The target is phage baseplate assembly protein W from an unclassified Paenibacillus, and the sequence used may represent a single domain of it.

Target sequence: MFTALKLDDTGDITLLTGQLQMVSGTEAIVQRCRIILGTHKGEWFLNPELGIDHSKFFGKHVSKEEMHDEIVSGLMQESHIQTVDSVDFVIDRVNRLVTVSFTATGIDGEAITAEGVGIGG

The site combined a helical surface (E65, E66, H68, D69, E70, V72, S73, M76) with a strand running from Q82 to V87, placing acidic side chains on either side of a small hydrophobic patch. All structures and binding outcomes described here were computed by a predictive model, not measured. The binder was a 123-residue nanobody, and numbering is sequential along each chain rather than by an antibody scheme.

Starting binder: QVQLVETGGGLVQAGGSLRLSCAASGSISSIRYIGWFRQAPGKEREFVATISSRSRNTYYADSVKGRFTISRDNGKNMVYLQMHSLKPEDTAIYYCAATDRYSPNNPDYFKYWGQGTQVTVSS

The predicted pose of the binder on its target:
């Protein structure tokens, strides 16, 4: 079971009583997925392939099928996911926010379920 | 109502190359991902590679990254798996498979399967 630093909703490191907080197991995998889906592809010059193309969710004439495929492509970047099993999303065009729910199977066979994973905002 | 036919399997020495082909026919407009799984004797089917029918996104098992390339022929409804640097552990029956679900690599969500083609890699 791997561990990682715990992040808040904005992607900043979370401290409790002045100490670093950690997440582990499936919570850490979900946190990494939130980072991937929240990262605009090309944003990181050291890893320009990390992330997804956010413009596909708010552009004119982009199909739901293309949006699903973009989310899947992001989730498949996470090395601790063995399979992506389902993806659903809801678009709030007024607030330019996409909320993703997904299920996956981890490399150790663990069931991973995530809801409320945001794109945009 | 989707039919998948594989060709190109065979016997090859370790380090060699092989190209598998999959012809898709029928109600193929509903397919989201198409690609290859393999099954060695006594083991579960395992993901090898898939490609999105809607985009150029490709997905690979870690064990084959850098050695295998999946591609499509847009006009022929053909999917290819180019295999290089083959190893004895690549020996398996290779199946073409397709899904209308949003899972690019979980075999339980792939509804359409070909008959399989044997790939044998000798040491």

Initially, binder residues Y33, S52, S55 and N57 hydrogen-bonded to target D69, while binder R32 and Y59 lay against the helix. In CDR3, Y102 met target H68, S103 through N106 followed the strand, and Y109 rested on target D85. Each candidate carried one substitution in the best design so far, the incumbent, and was compared with it.

## Candidate 1: Y59→F

Y59→F, in CDR2, gave a poorer predicted binder. Phenylalanine kept tyrosine's contacts with target S73 and M76 and added D69 and V72, while binder P104 lost M76. The extra contacts evidently did not make up for removing the hydroxyl.

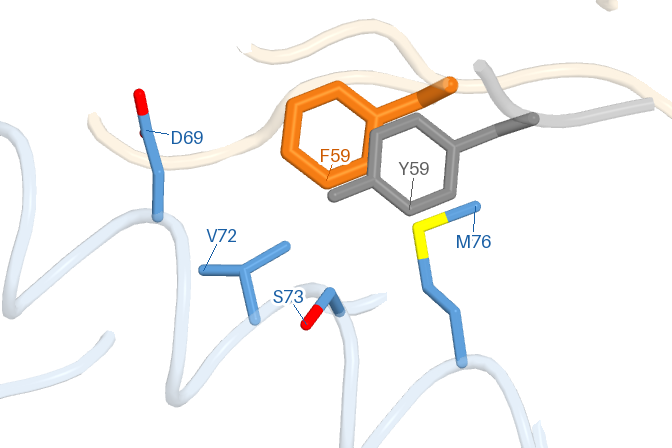
Y59→F beside target D69, V72, S73 and M76, with the old side chain gray, the new one orange and target residues blue. In every panel, a dashed line is a polar contact in that particular model; the description keeps to bonds found in a majority of the models.

## Candidate 2: Y59→G

Y59→G was computed to be strongly unfavorable. Where the ring had covered target S73 and M76, glycine only grazed M76. Binder F47 and N57 gained helix contacts, but apparently could not replace the ring.

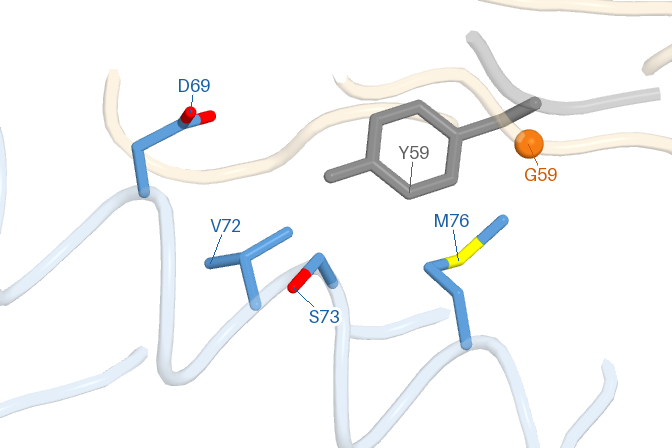
Y59→G with target D69, V72, S73 and M76.

## Candidate 3: R54→Y

R54→Y, in CDR2, produced a better predicted binder and was carried forward. Arginine had hardly reached target E65, whereas tyrosine packed against it, and binder N57 gained packing on D69. A ring lying along the glutamate probably offered more than a flexible positive side chain that formed no salt bridge.

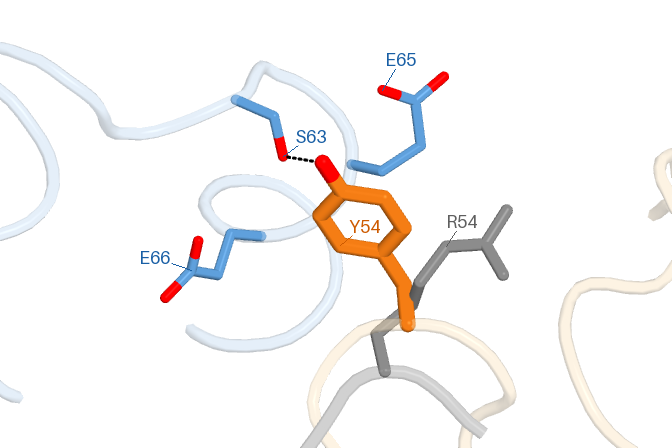
R54→Y with target S63, E65 and E66.

## Candidate 4: Y59→F

Repeated on the new incumbent, Y59→F was again computed to be unfavorable. Tyrosine here hydrogen-bonded to target D69 and packed on V72, S73 and M76. Phenylalanine preserved the packing but could not form the bond, which suggested a role for the hydroxyl. Binder P104 also lost target V84.

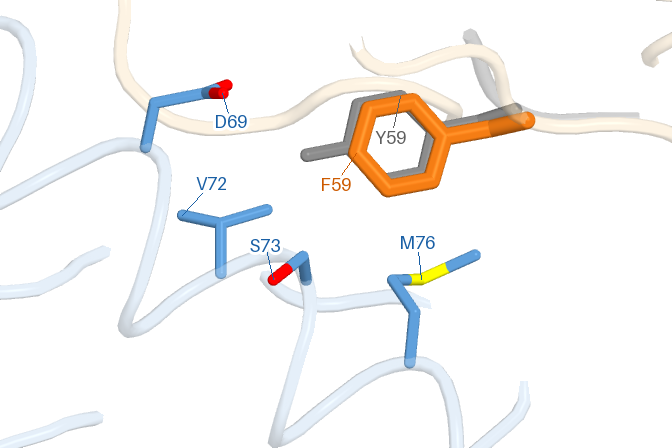
Y59→F with target D69, V72, S73 and M76.

## Candidate 5: S55→N

S55→N, in CDR2, left predicted binding about the same and was not retained. Asparagine kept serine's hydrogen bond to target D69 and added packing there, without evident benefit.

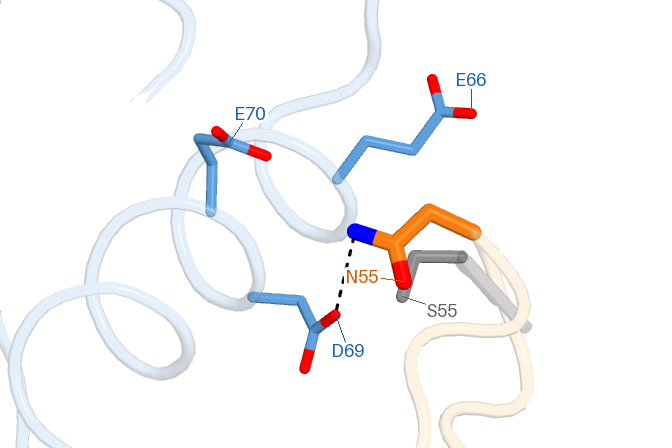
S55→N with target E66, D69 and E70.

## Candidate 6: Y109→K

Y109→K, in CDR3, was computed to be favorable, and this candidate became the incumbent. Lysine packed on target D85 as tyrosine had, while binder Y33, N57 and Y59 each lost an interaction with D69. The contacts did not explain the gain, although a positive charge near D85 may have helped even without a salt bridge.

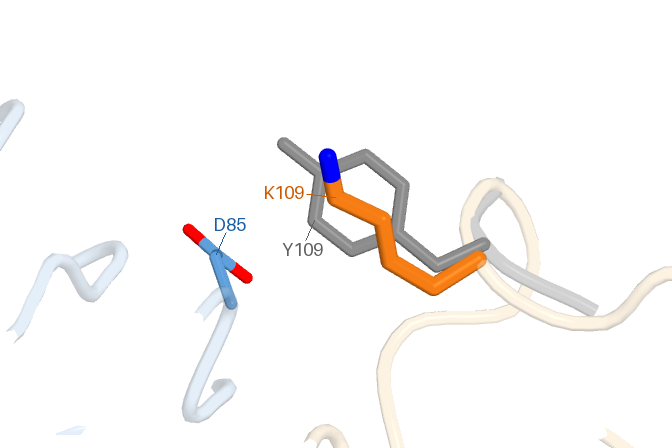
Y109→K with target D85.

## Candidate 7: P104→R

P104→R, in CDR3, yielded a much poorer predicted binder. Proline had nestled against target V72, M76 and V84, and with arginine the complex could not be modelled reliably. A long, charged side chain probably suited neither this hydrophobic patch nor the loop shape that proline supported.

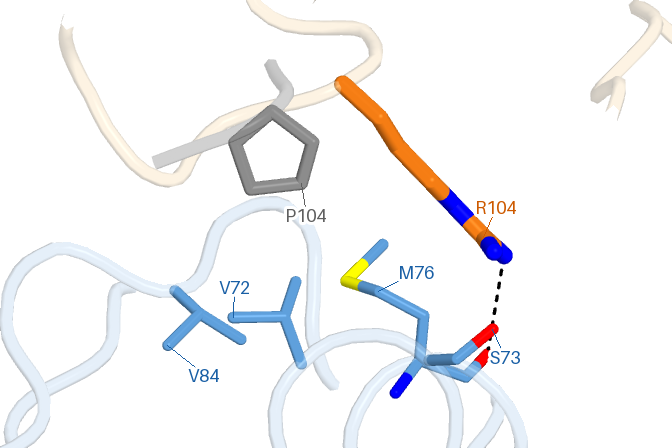
P104→R with target V72, S73, M76 and V84.

## Candidate 8: Y33→A

Y33→A, in CDR1, was computed to be neutral, and the incumbent stood. The hydrogen bond to target D69 disappeared, and alanine made no lasting contact. Binder Y59 gained packing on V72 and a bond to the S73 backbone, which may have compensated.

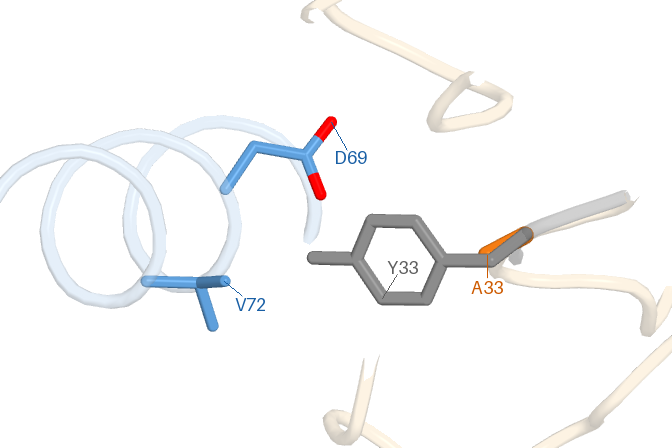
Y33→A with target D69 and V72.

## Candidate 9: Y59→H

With Y59→H, the candidate was a poorer predicted binder. Histidine contacted target S73 and M76 just as tyrosine had, so the contacts gave no clear cause. Its smaller, more polar ring may have covered the methionine less well.

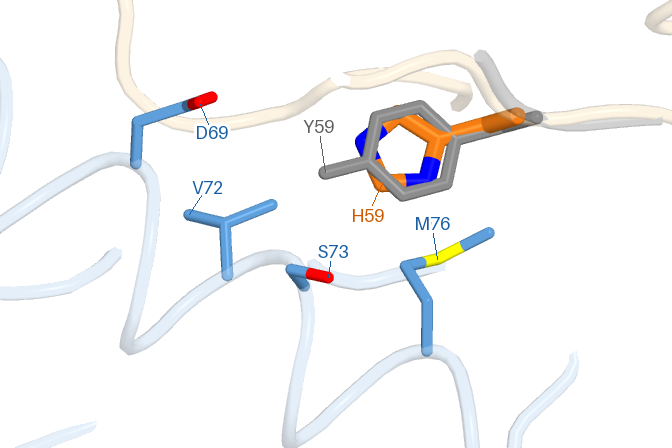
Y59→H with target D69, V72, S73 and M76.

## Candidate 10: N106→A

N106→A, in CDR3, was computed to be unfavorable. Alanine still packed on target T83 but gave up asparagine's hydrogen bond to D85, the likely cost. At the helix, binder S52 lost its bond to D69 while Y33 and Y59 gained contacts.

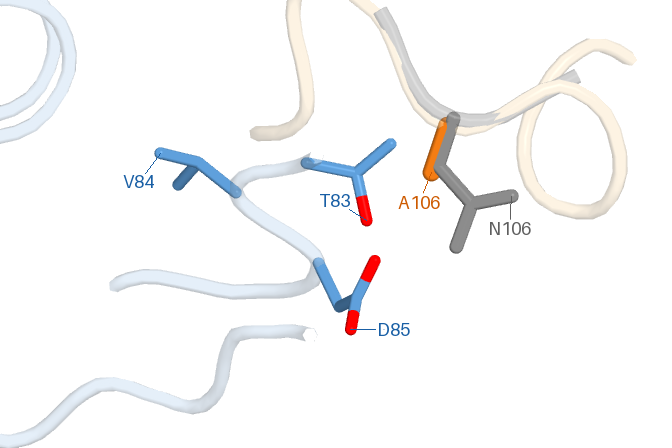
N106→A with target T83, V84 and D85.

## Candidate 11: Y102→R

A poorer predicted binder resulted from Y102→R in CDR3. Arginine, like tyrosine, lay against target H68, but binder R32 lost a salt bridge to E65, P104 lost M76 and K109 lost D85, despite new contacts from F47, N57 and Y59. An aromatic ring may have seated the loop better.

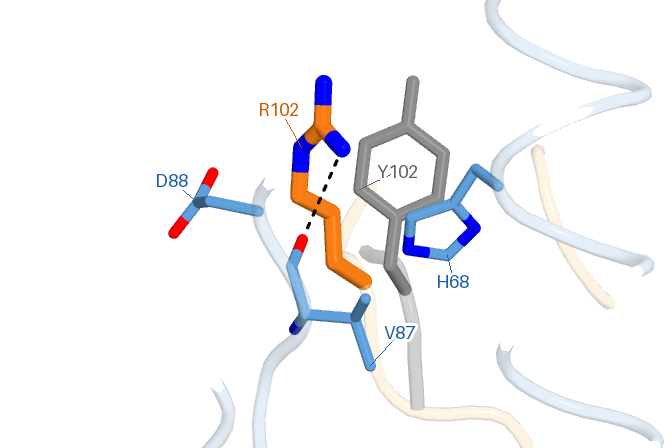
Y102→R with target H68, V87 and D88.

## Candidate 12: N57→A

N57→A, in CDR2, made little difference to predicted binding and was not kept. In this incumbent, asparagine only brushed target D69 and S73, so little was forfeited when alanine made no stable contact.

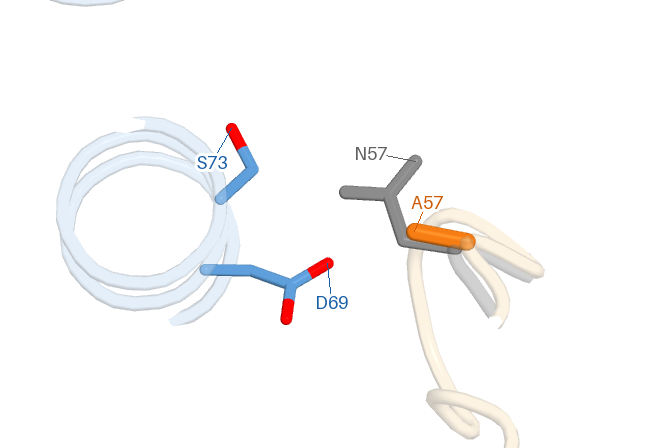
N57→A with target D69 and S73.

## Candidate 13: N106→D

The computed effect of N106→D was strongly unfavorable. Aspartate kept the packing on target T83 but lost the hydrogen bond to D85. Binder S103, P104 and N105 also lost strand contacts, although K109 gained a salt bridge to D85. Repulsion between the two aspartates plausibly explained why this cost more than alanine.

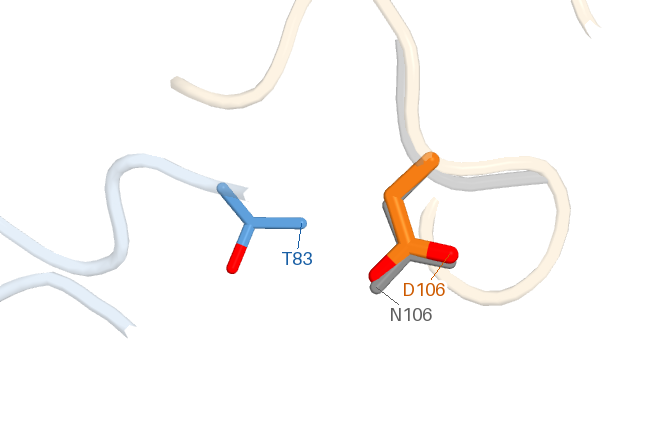
N106→D with target T83, the old binder laid onto the new pose.

## Candidate 14: Y33→R

Y33→R made a far poorer predicted binder. Tyrosine had hydrogen-bonded to target D69, whereas the arginine variant had no dependable modelled pose. Since alanine was tolerated, the problem was probably accommodating arginine at this crowded spot, despite its complementary charge.

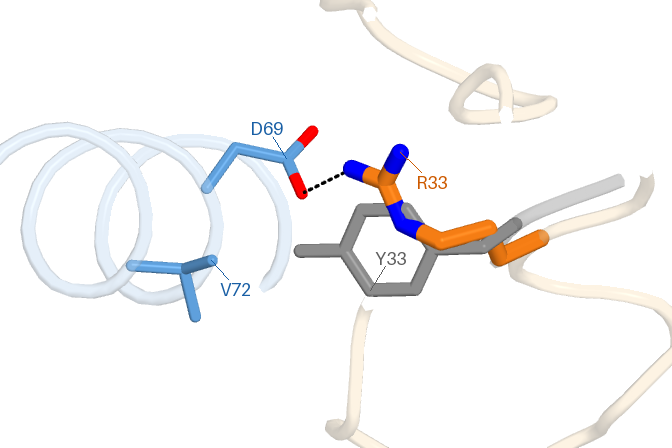
Y33→R with target D69 and V72.

## Candidate 15: P104→D

P104→D was computed to be highly unfavorable. No reliable binding arrangement emerged once proline's packing on target V72, M76 and V84 was removed. Both charges had now fared badly here, consistent with a need for a nonpolar side chain, proline's rigidity, or both.

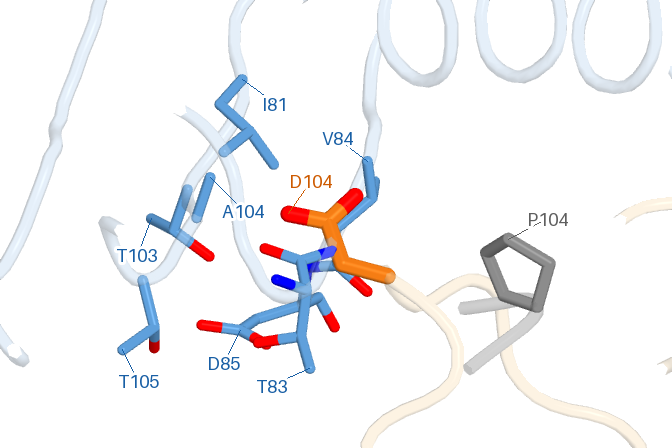
P104→D, laid onto the earlier design's pose, with target I81, T83, V84, D85, T103, A104 and T105.

## Candidate 16: S55→R

S55→R was roughly neutral in the prediction and was not adopted. Serine made only marginal contact with target D69 in this incumbent, while arginine packed on E66 and formed a salt bridge with it. That gain may have been offset by the nearby positive charge of target K56 and by binder Y54 losing E65.

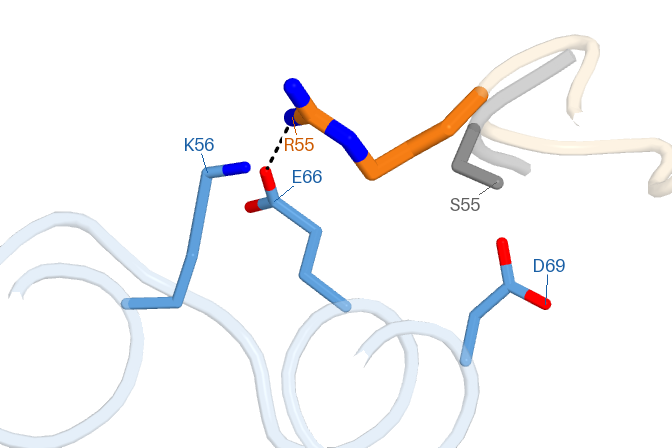
S55→R with target K56, E66 and D69.

## Candidate 17: Y102→W

Y102→W gave a better predicted binder and replaced the incumbent. Tyrosine had packed on target H68 alone, whereas tryptophan spanned E65, H68 and D69. Binder Y33 regained packing on D69, and Y59 regained its D69 bond and V72 contact, although R32 lost its salt bridge to E65. The broader ring probably fitted the helix more fully.

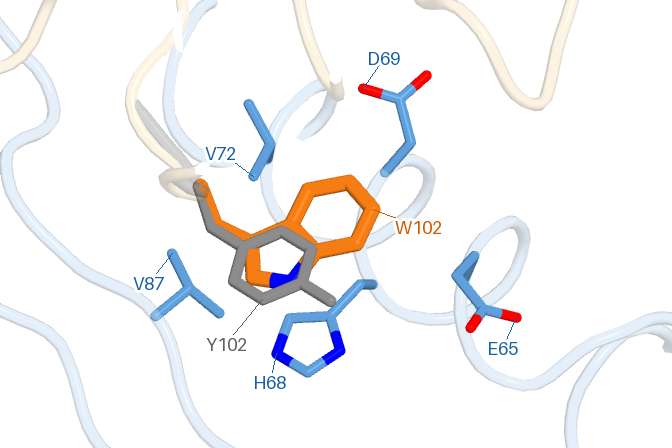
Y102→W with target E65, H68, D69, V72 and V87.

## The resulting design

The best design combined R54→Y, Y109→K and Y102→W. It was a far better predicted binder than the start, and its interface was modelled with confidence.

Final binder: QVQLVETGGGLVQAGGSLRLSCAASGSISSIRYIGWFRQAPGKEREFVATISSYSRNTYYADSVKGRFTISRDNGKNMVYLQMHSLKPEDTAIYYCAATDRWSPNNPDKFKYWGQGTQVTVSS

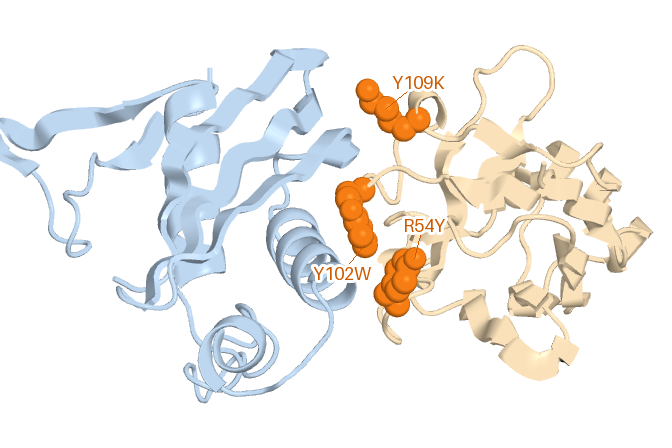
The whole final complex, with the target pale blue, the binder pale orange and side chains that differ from the start as orange spheres.

## What the target wants from a binder

Along the helix, the predictions favored aromatic side chains: tyrosine at binder position 54 against target E65, tryptophan at 102 across E65, H68 and D69, and tyrosine at 59 over V72, S73 and M76, with its hydroxyl available to D69. Neutral hydrogen-bond donors surrounded D69, but individually binder Y33 and N57 tolerated alanine, and S55 tolerated larger polar residues.

Toward the strand, they favored proline at binder 104 on the V72, M76 and V84 patch, asparagine at 106 to bond with D85, and lysine at 109 beside that aspartate. Binder S103 and N105 bonded to the strand's backbone, though neither was varied.

The predictions disfavored either charge at binder 104, alanine and especially aspartate at 106, and every replacement tried for Y59. Although the site was acidic, arginine was computed to be unfavorable at 33 and 102 and no help at 55, so positive charge appeared useful only where it also fitted.